Engineer: What surface does the binder cover? The target is the addiction module toxin RelE from Gammaproteobacteria, and the binder is a nanobody.

The target sequence is: MLTLEYATQFKKDFKKIAKLPIPDVVEVGHVIKLLQLGETLPDKYVDHMLSGNWQGYRDCHVKPDLLLIYKADNNSLKLARIGTHSELFR

The starting nanobody is: ELQLVESGGGLVQAGGSLTVSCAASGRTVSDYNMGWSRQAPGKERELVAVILVIDLELYADTVKGRFTISRDNAKNTLYLQMNSLKPEDTAMYYCAAQSPAYVDMNYWGQGTQVTVSG

Predicted starting complex, target first:
């Protein structure tokens, strides 16, 4: 099981989304758990590689406009950002 | 297999405080997203607090500022500290956990009754 790491910006991002309905935030927890276990995400989460400024990171859609930007390596899962497309890719 | 047993419920005066506990066995609580739900007679079950595996906490608006969720990994126990209790907090309180295979909470305890009088 991968070691979770997250930056101060992720914690700030998360506080904003904590206002969403609790079931939606519980789904965020579900997706993070799957990633920590090294599981391939179900297709509905539209998991894919990013490029450019986010080279080496992946993006998945917990909800259609609730994106999680992360990077997994052999030992750790780094949670970079969470939020809407416009917030994360301005 | 994860098993959850709640305790610490009881009768308390309005404005009082109470801590309910959830002892887990069979699995480690830090591996699960966990939470507390409550159900008053004639009402739907309401998820009031959640703690994620990343130790971030979420609260329903009805309890925000009054309730605190926490866990003690050494004791394999989840807690809900309830302060400034109101009669409308009267309910059966259930511990819940989410396994990786499920989107929703899928492990539940038997519940512990909290009754707020006055």
């Amino acid at each position: 099981m991968l070691t979770l790491e997250y930056a101060t910006q992720f914690k700030k991002d998360f506080k904003k989304i904590a206002k969403l309905p609790i079931p939606d935030v519980v789904e965020v927890g579900h997706v993070i758990k799957l990633l920590q276990l090294g599981e391939t995400l179900p297709d509905k989460y539209v998991d894919h590689m990013l490029s450019g400024n986010w080279q080496g990171y992946r993006d998945c859609h917990v909800k259609p406009d609730l994106l999680l930007i992360y990077k997994a390596d052999n030992n750790s899962l780094k949670l970079a950002r969470i939020g809407t497309h416009s917030e994360l890719f301005r | 297999e994860l098993q959850l047993v709640e305790s610490g419920g009881g009768l308390v005066q309005a404005g009082g405080s109470l801590t309910v506990s959830c002892a887990a066995s069979g699995r480690t609580v830090s591996d699960y997203n966990m939470g507390w739900s409550r159900q008053a007679p004639g009402k739907e079950r309401e998820l009031v607090a959640v703690i994620l595996v990343i130790d971030l906490e979420l609260y329903a608006d009805t309890v925000k500022g009054r309730f605190t969720i926490s866990r003690d990994n050494a004791k394999n126990t989840l807690y809900l500290q309830m302060n400034s209790l109101k009669p409308e907090d009267t309910a059966m309180y259930y511990c819940a956990a989410q396994s990786p295979a499920y989107v929703d909470m899928n492990y539940w305890g038997q519940g512990t009754q909290v009754t707020v009088s006055g």

Analyst: It covers a mostly helical face. Target Phe14, Ile22, Val25, Val26 and Ile32 form a hydrophobic stretch beside strand residues Leu4 and Tyr6, met mainly by the CDR2 loop. CDR1 lies over target Gly29, and CDR3 around His30. Numbering is sequential along each chain, with no antibody scheme. Every structure and binding verdict here comes from computation, not measurement.

Engineer: What does Asn33Ser in CDR1 do?

Analyst: It ranks about level with the start, which stays the baseline, our running best. Asn33 rests against target Gly29 and hydrogen-bonds to its backbone, whereas serine hardly reaches it. Binder Gln98 gains a bond to the backbone of target Val26, which may compensate.

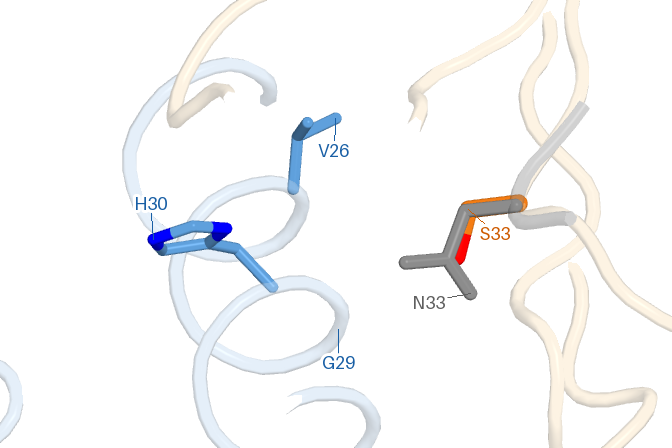
Asn33Ser, with the old side chain gray, the new one orange, and target Val26, Gly29 and His30 blue. The close-ups each come from a single predicted structure, whose polar contacts are dashed; the text follows the consensus of the predictions, so the two can differ.

Engineer: And Leu56Thr/Val103Gly?

Analyst: Predicted binding is much the same, so neither is kept. In CDR2, threonine still meets target Phe14, while in CDR3, glycine gives up valine's contact with target Glu27. Binder Ile54 gains packing against target Tyr6, but binder Leu52 and Pro100 lose contacts.

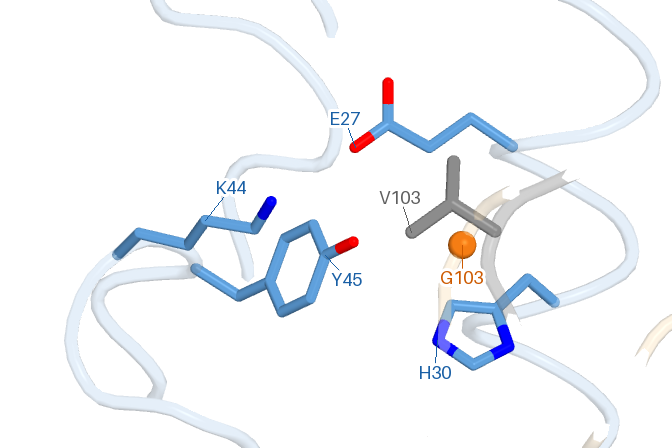
Val103Gly beside target Glu27, His30, Lys44 and Tyr45.

Engineer: How does Tyr102Ser/Val103Ser fare in CDR3?

Analyst: It roughly ties, and the baseline stays. Position 102 bonds to target His30 through its backbone, which serine can do as well as tyrosine. Position 103 trades contact with target Glu27 for His30.

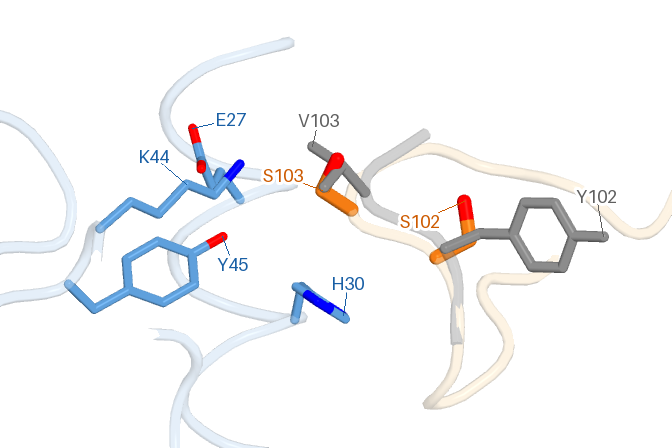
Tyr102Ser/Val103Ser near target Glu27, His30, Lys44 and Tyr45.

Engineer: What about Asn33Val/Val53Ile, spanning CDR1 and CDR2?

Analyst: That variant is a poorer predicted binder and is dropped. In the baseline, Asn33 bonds to target Gly29, and Val53 only grazes target Leu4, Lys33 and Gln36. The variant cannot be placed reliably on the target, so no new contacts can show which substitution is responsible.

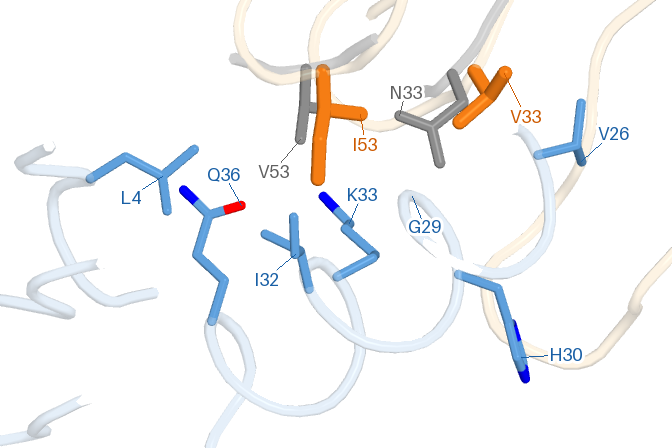
Asn33Val/Val53Ile with target Leu4, Gly29, Ile32, Lys33 and their neighbours.

Engineer: And Val53Ile alone?

Analyst: It ranks far higher and becomes the baseline. With one more carbon, isoleucine settles against target Leu4, Ile32 and Lys33, apparently filling space that valine leaves open. Nearby, binder Ile54 and Leu56 gain packing with target Tyr6, and Leu56 with Lys11, although binder Leu58 loses target Ala18. This also points to Asn33Val as the liability in the previous pair.

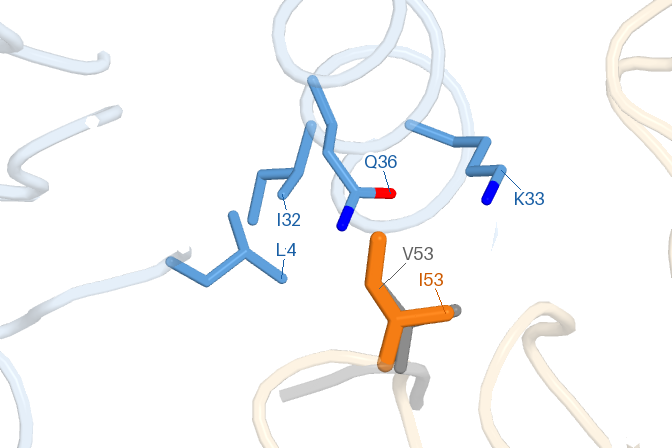
Val53Ile among target Leu4, Ile32, Lys33 and Gln36.

Engineer: What happens with Tyr59Arg?

Analyst: The ranking hardly moves, and tyrosine stays. Either side chain at this CDR2 position only skims target Ile22, so the added charge probably has little to act on.

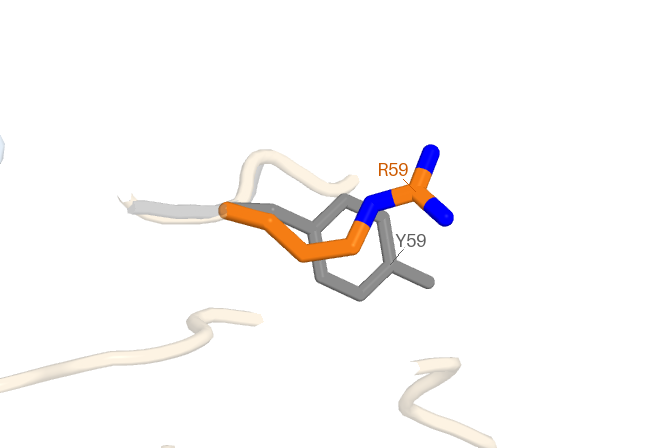
Tyr59Arg, with no target residue close enough to draw.

Engineer: How about Leu56Met/Tyr102Ser?

Analyst: This is a better predicted binder, and both substitutions carry forward. Leu56 lies against target Tyr6, Phe10, Lys11 and Phe14; methionine here retains Lys11 and Phe14, while binder Ile54 exchanges target Leu4 for Phe14. Ser102 preserves the backbone bond to target His30. Flexible methionine may help CDR2 settle on the aromatic patch, but neither substitution appears alone, so the credit belongs to the pair.

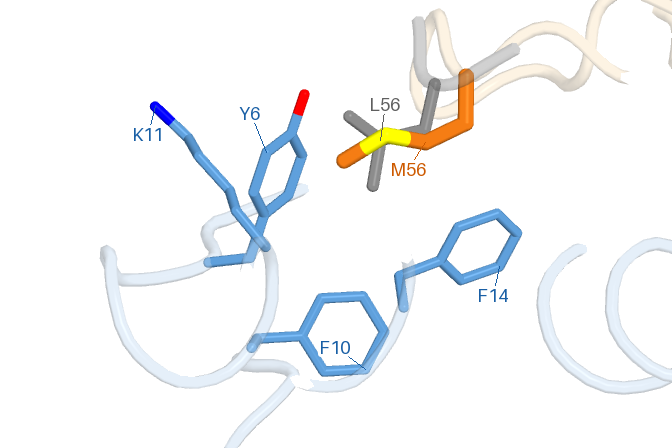
Leu56Met beside target Tyr6, Phe10, Lys11 and Phe14.

Engineer: What does Leu58Ser do in CDR2?

Analyst: It is superior by the score and joins the baseline. Serine keeps leucine's contacts with target Ala18 and Val25 and adds a hydrogen bond to the Ala18 backbone. A small hydroxyl plausibly suits this edge of the hydrophobic patch, where backbone is accessible. Elsewhere, binder Val50 shifts from target Val26 to Ile22, binder Leu52 gains target Val25, and Pro100 loses its backbone bond to target His30.

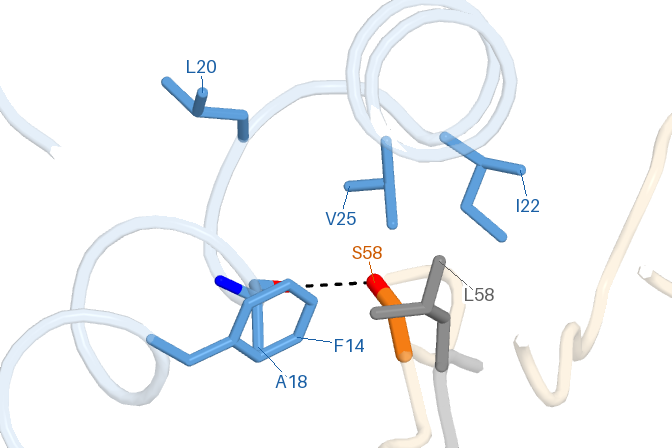
Leu58Ser with target Phe14, Ala18, Leu20, Ile22 and Val25.

Engineer: And Ser58Lys/Ser102Met?

Analyst: That is expected to be a weaker binder, so both serines remain. Lysine keeps serine's contacts, adds a bond to the backbone of target Leu20, and reaches Ile22, which binder Val50 no longer engages. Met102 keeps the backbone bond to target His30. Confining a long, charged side chain may cost more than it returns, though methionine could also be responsible.

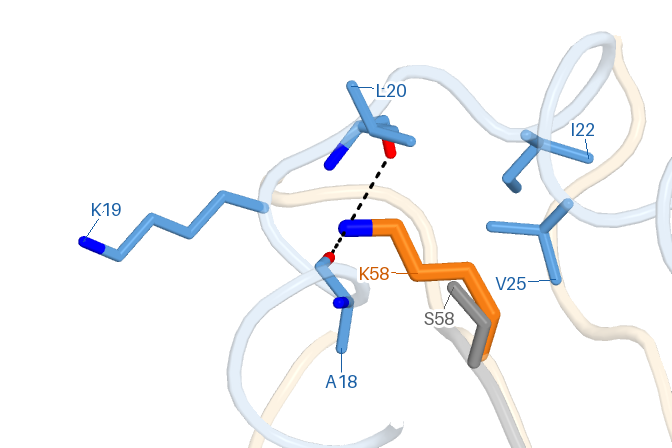
Ser58Lys near target Ala18, Lys19, Leu20, Ile22 and Val25.

Engineer: How does Pro100Lys in CDR3 compare?

Analyst: It comes out about even and is not adopted. Proline sits against target Lys33 and Leu37. Lysine keeps Leu37, loses Lys33 and forms a salt bridge with target Glu39. Surface salt bridges often yield little because water already satisfies both charges, which may apply here.

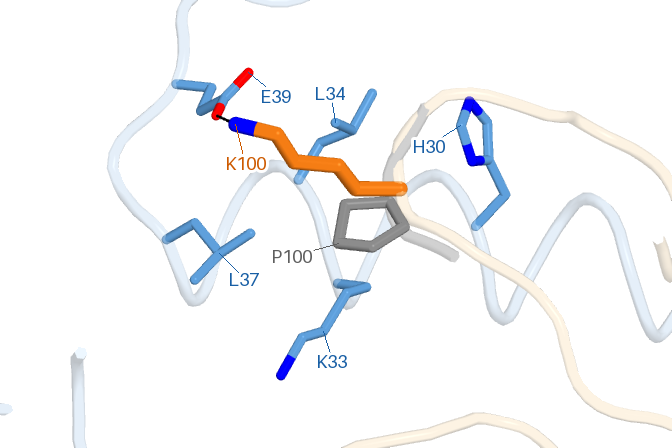
Pro100Lys alongside target His30, Lys33, Leu34, Leu37 and Glu39.

Engineer: What about Val103Tyr/Met105Leu, in the same loop?

Analyst: The pair ranks lower, leaving the baseline in place. Tyrosine keeps valine's contact with target His30 and gives up Glu27 to touch and hydrogen-bond with Lys44. Leucine meets target Val26 as methionine does, and binder Pro100 loses target Lys33. The bulky ring may disturb the loop, but the two effects cannot be separated.

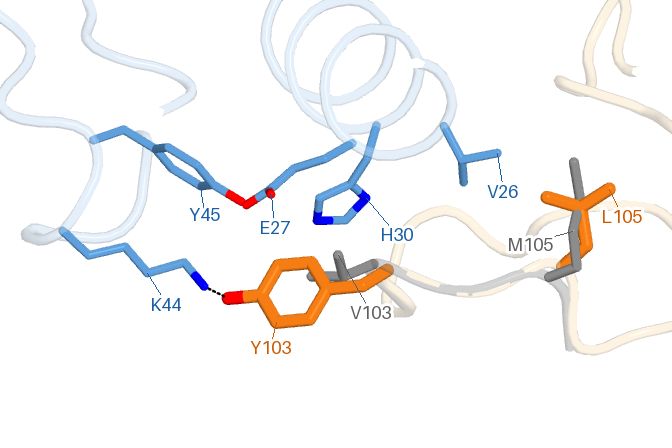
Val103Tyr/Met105Leu with target Val26, Glu27, His30, Lys44 and Tyr45.

Engineer: And Ile53Leu in CDR2?

Analyst: It is inferior by the score, so isoleucine stays. Leucine still reaches target Leu4 and Lys33 but loses Ile32. The two side chains are the same size and branch differently, suggesting that shape matters here as well as hydrophobicity.

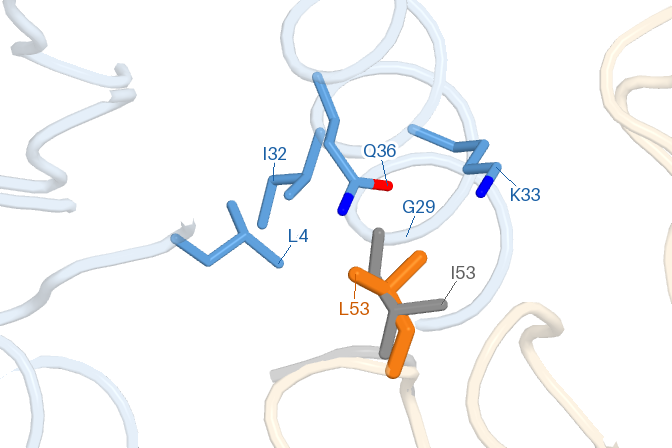
Ile53Leu among target Leu4, Gly29, Ile32, Lys33 and Gln36.

Engineer: What comes of Asn33Leu/Ser102His?

Analyst: A far poorer predicted binder, which is set aside. Leucine touches target Val26 and Gly29 but cannot make asparagine's bond to the Gly29 backbone, and binder Met105 loses Val26. His102 retains the backbone bond to target His30. Position 33 is the likelier cause, given the Asn33Val result, although this pair does not isolate it.

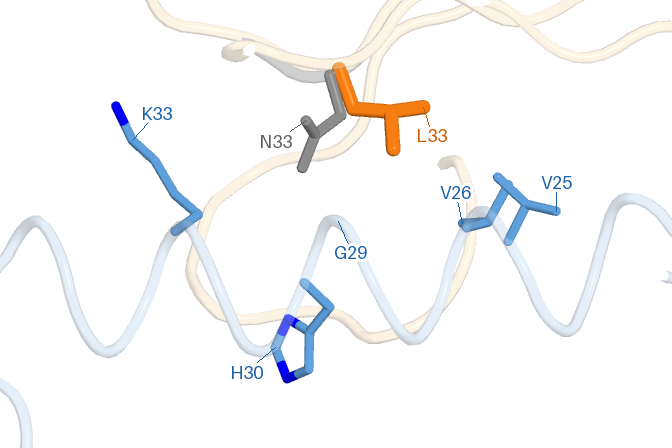
Asn33Leu beside target Val25, Val26, Gly29, His30 and Lys33.

Engineer: How does Glu57Gln fare?

Analyst: Its rank is essentially unchanged, and glutamate stays. Both residues at this CDR2 position merely brush target Phe14 and Ala18, so the charge seems to matter little.

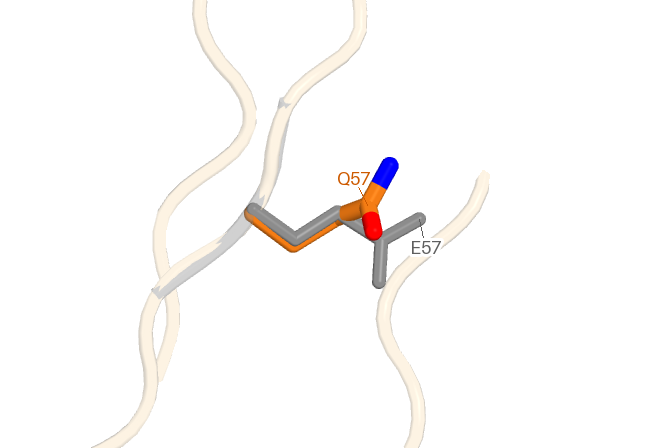
Glu57Gln, with no target residue near enough to be shown.

Engineer: And Pro100Ala?

Analyst: Expected binding is similar, so the baseline holds. Alanine has only glancing contact with target His30, Lys33, Leu34 and Leu37. Proline's closer fit against Lys33 and Leu37 therefore appears dispensable.

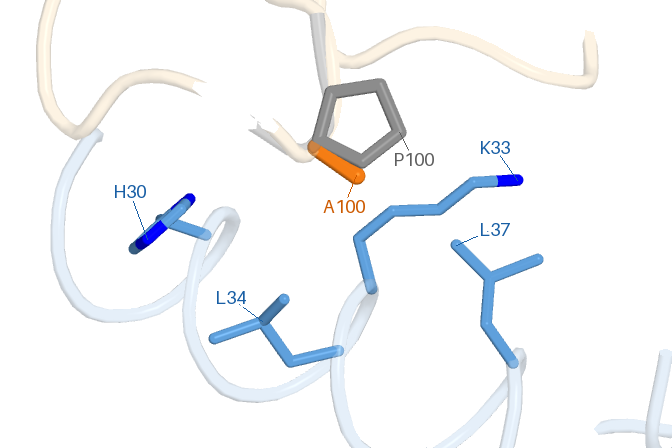
Pro100Ala near target His30, Lys33, Leu34 and Leu37.

Engineer: What does Ala101Thr do?

Analyst: It ranks alongside the baseline and is not kept. Either residue at this CDR3 position scarcely reaches target His30. Binder Pro100 regains its backbone bond to His30, without evident benefit.

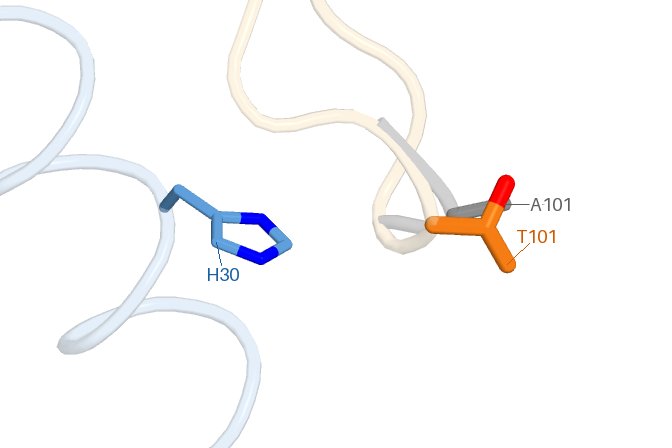
Ala101Thr next to target His30.

Engineer: Which design is best overall?

Analyst: The one carrying Val53Ile/Leu56Met/Leu58Ser/Tyr102Ser. It is a far better predicted binder than the start, and its interface is modelled with confidence.

Its sequence is: ELQLVESGGGLVQAGGSLTVSCAASGRTVSDYNMGWSRQAPGKERELVAVILIIDMESYADTVKGRFTISRDNAKNTLYLQMNSLKPEDTAMYYCAAQSPASVDMNYWGQGTQVTVSG

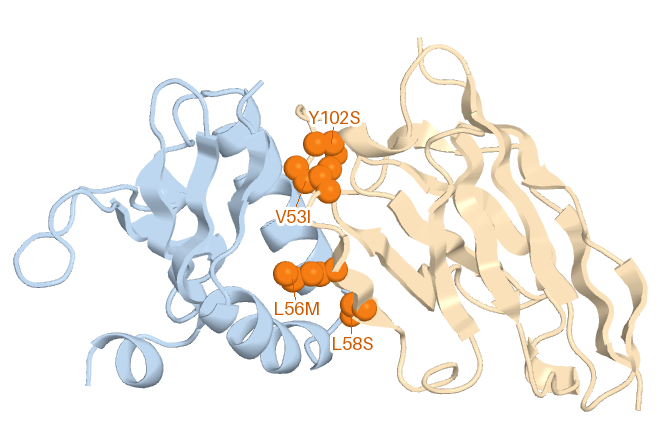
The whole final complex, with the target pale blue, the binder pale orange, and side chains that differ from the start as orange spheres.

Engineer: What does this target want from a binder?

Analyst: The predictions favor a closely fitted, largely hydrophobic CDR2. The clearest preference is isoleucine at 53, over valine or leucine, against target Leu4, Ile32 and Lys33. In the final model, binder Ile54 and Met56 cover target Tyr6, Phe10 and Phe14, with binder Leu52 beside them and Leu47 and Val50 on target Ile22. At 58, they favor a small polar side chain that bonds to the backbone of target Ala18.

In CDR1, Asp31 bonds through its backbone to target Lys33, and position 33 appears to need something small and polar over target Gly29, either asparagine or serine. CDR3 covers target His30 and Val26 and tolerates several substitutions from 100 to 103.

The predictions argue against valine or leucine at binder position 33 and, less certainly, against lysine at 58 or tyrosine at 103, all seen only in paired substitutions. An added hydrogen bond or salt bridge does not by itself mean a higher rank.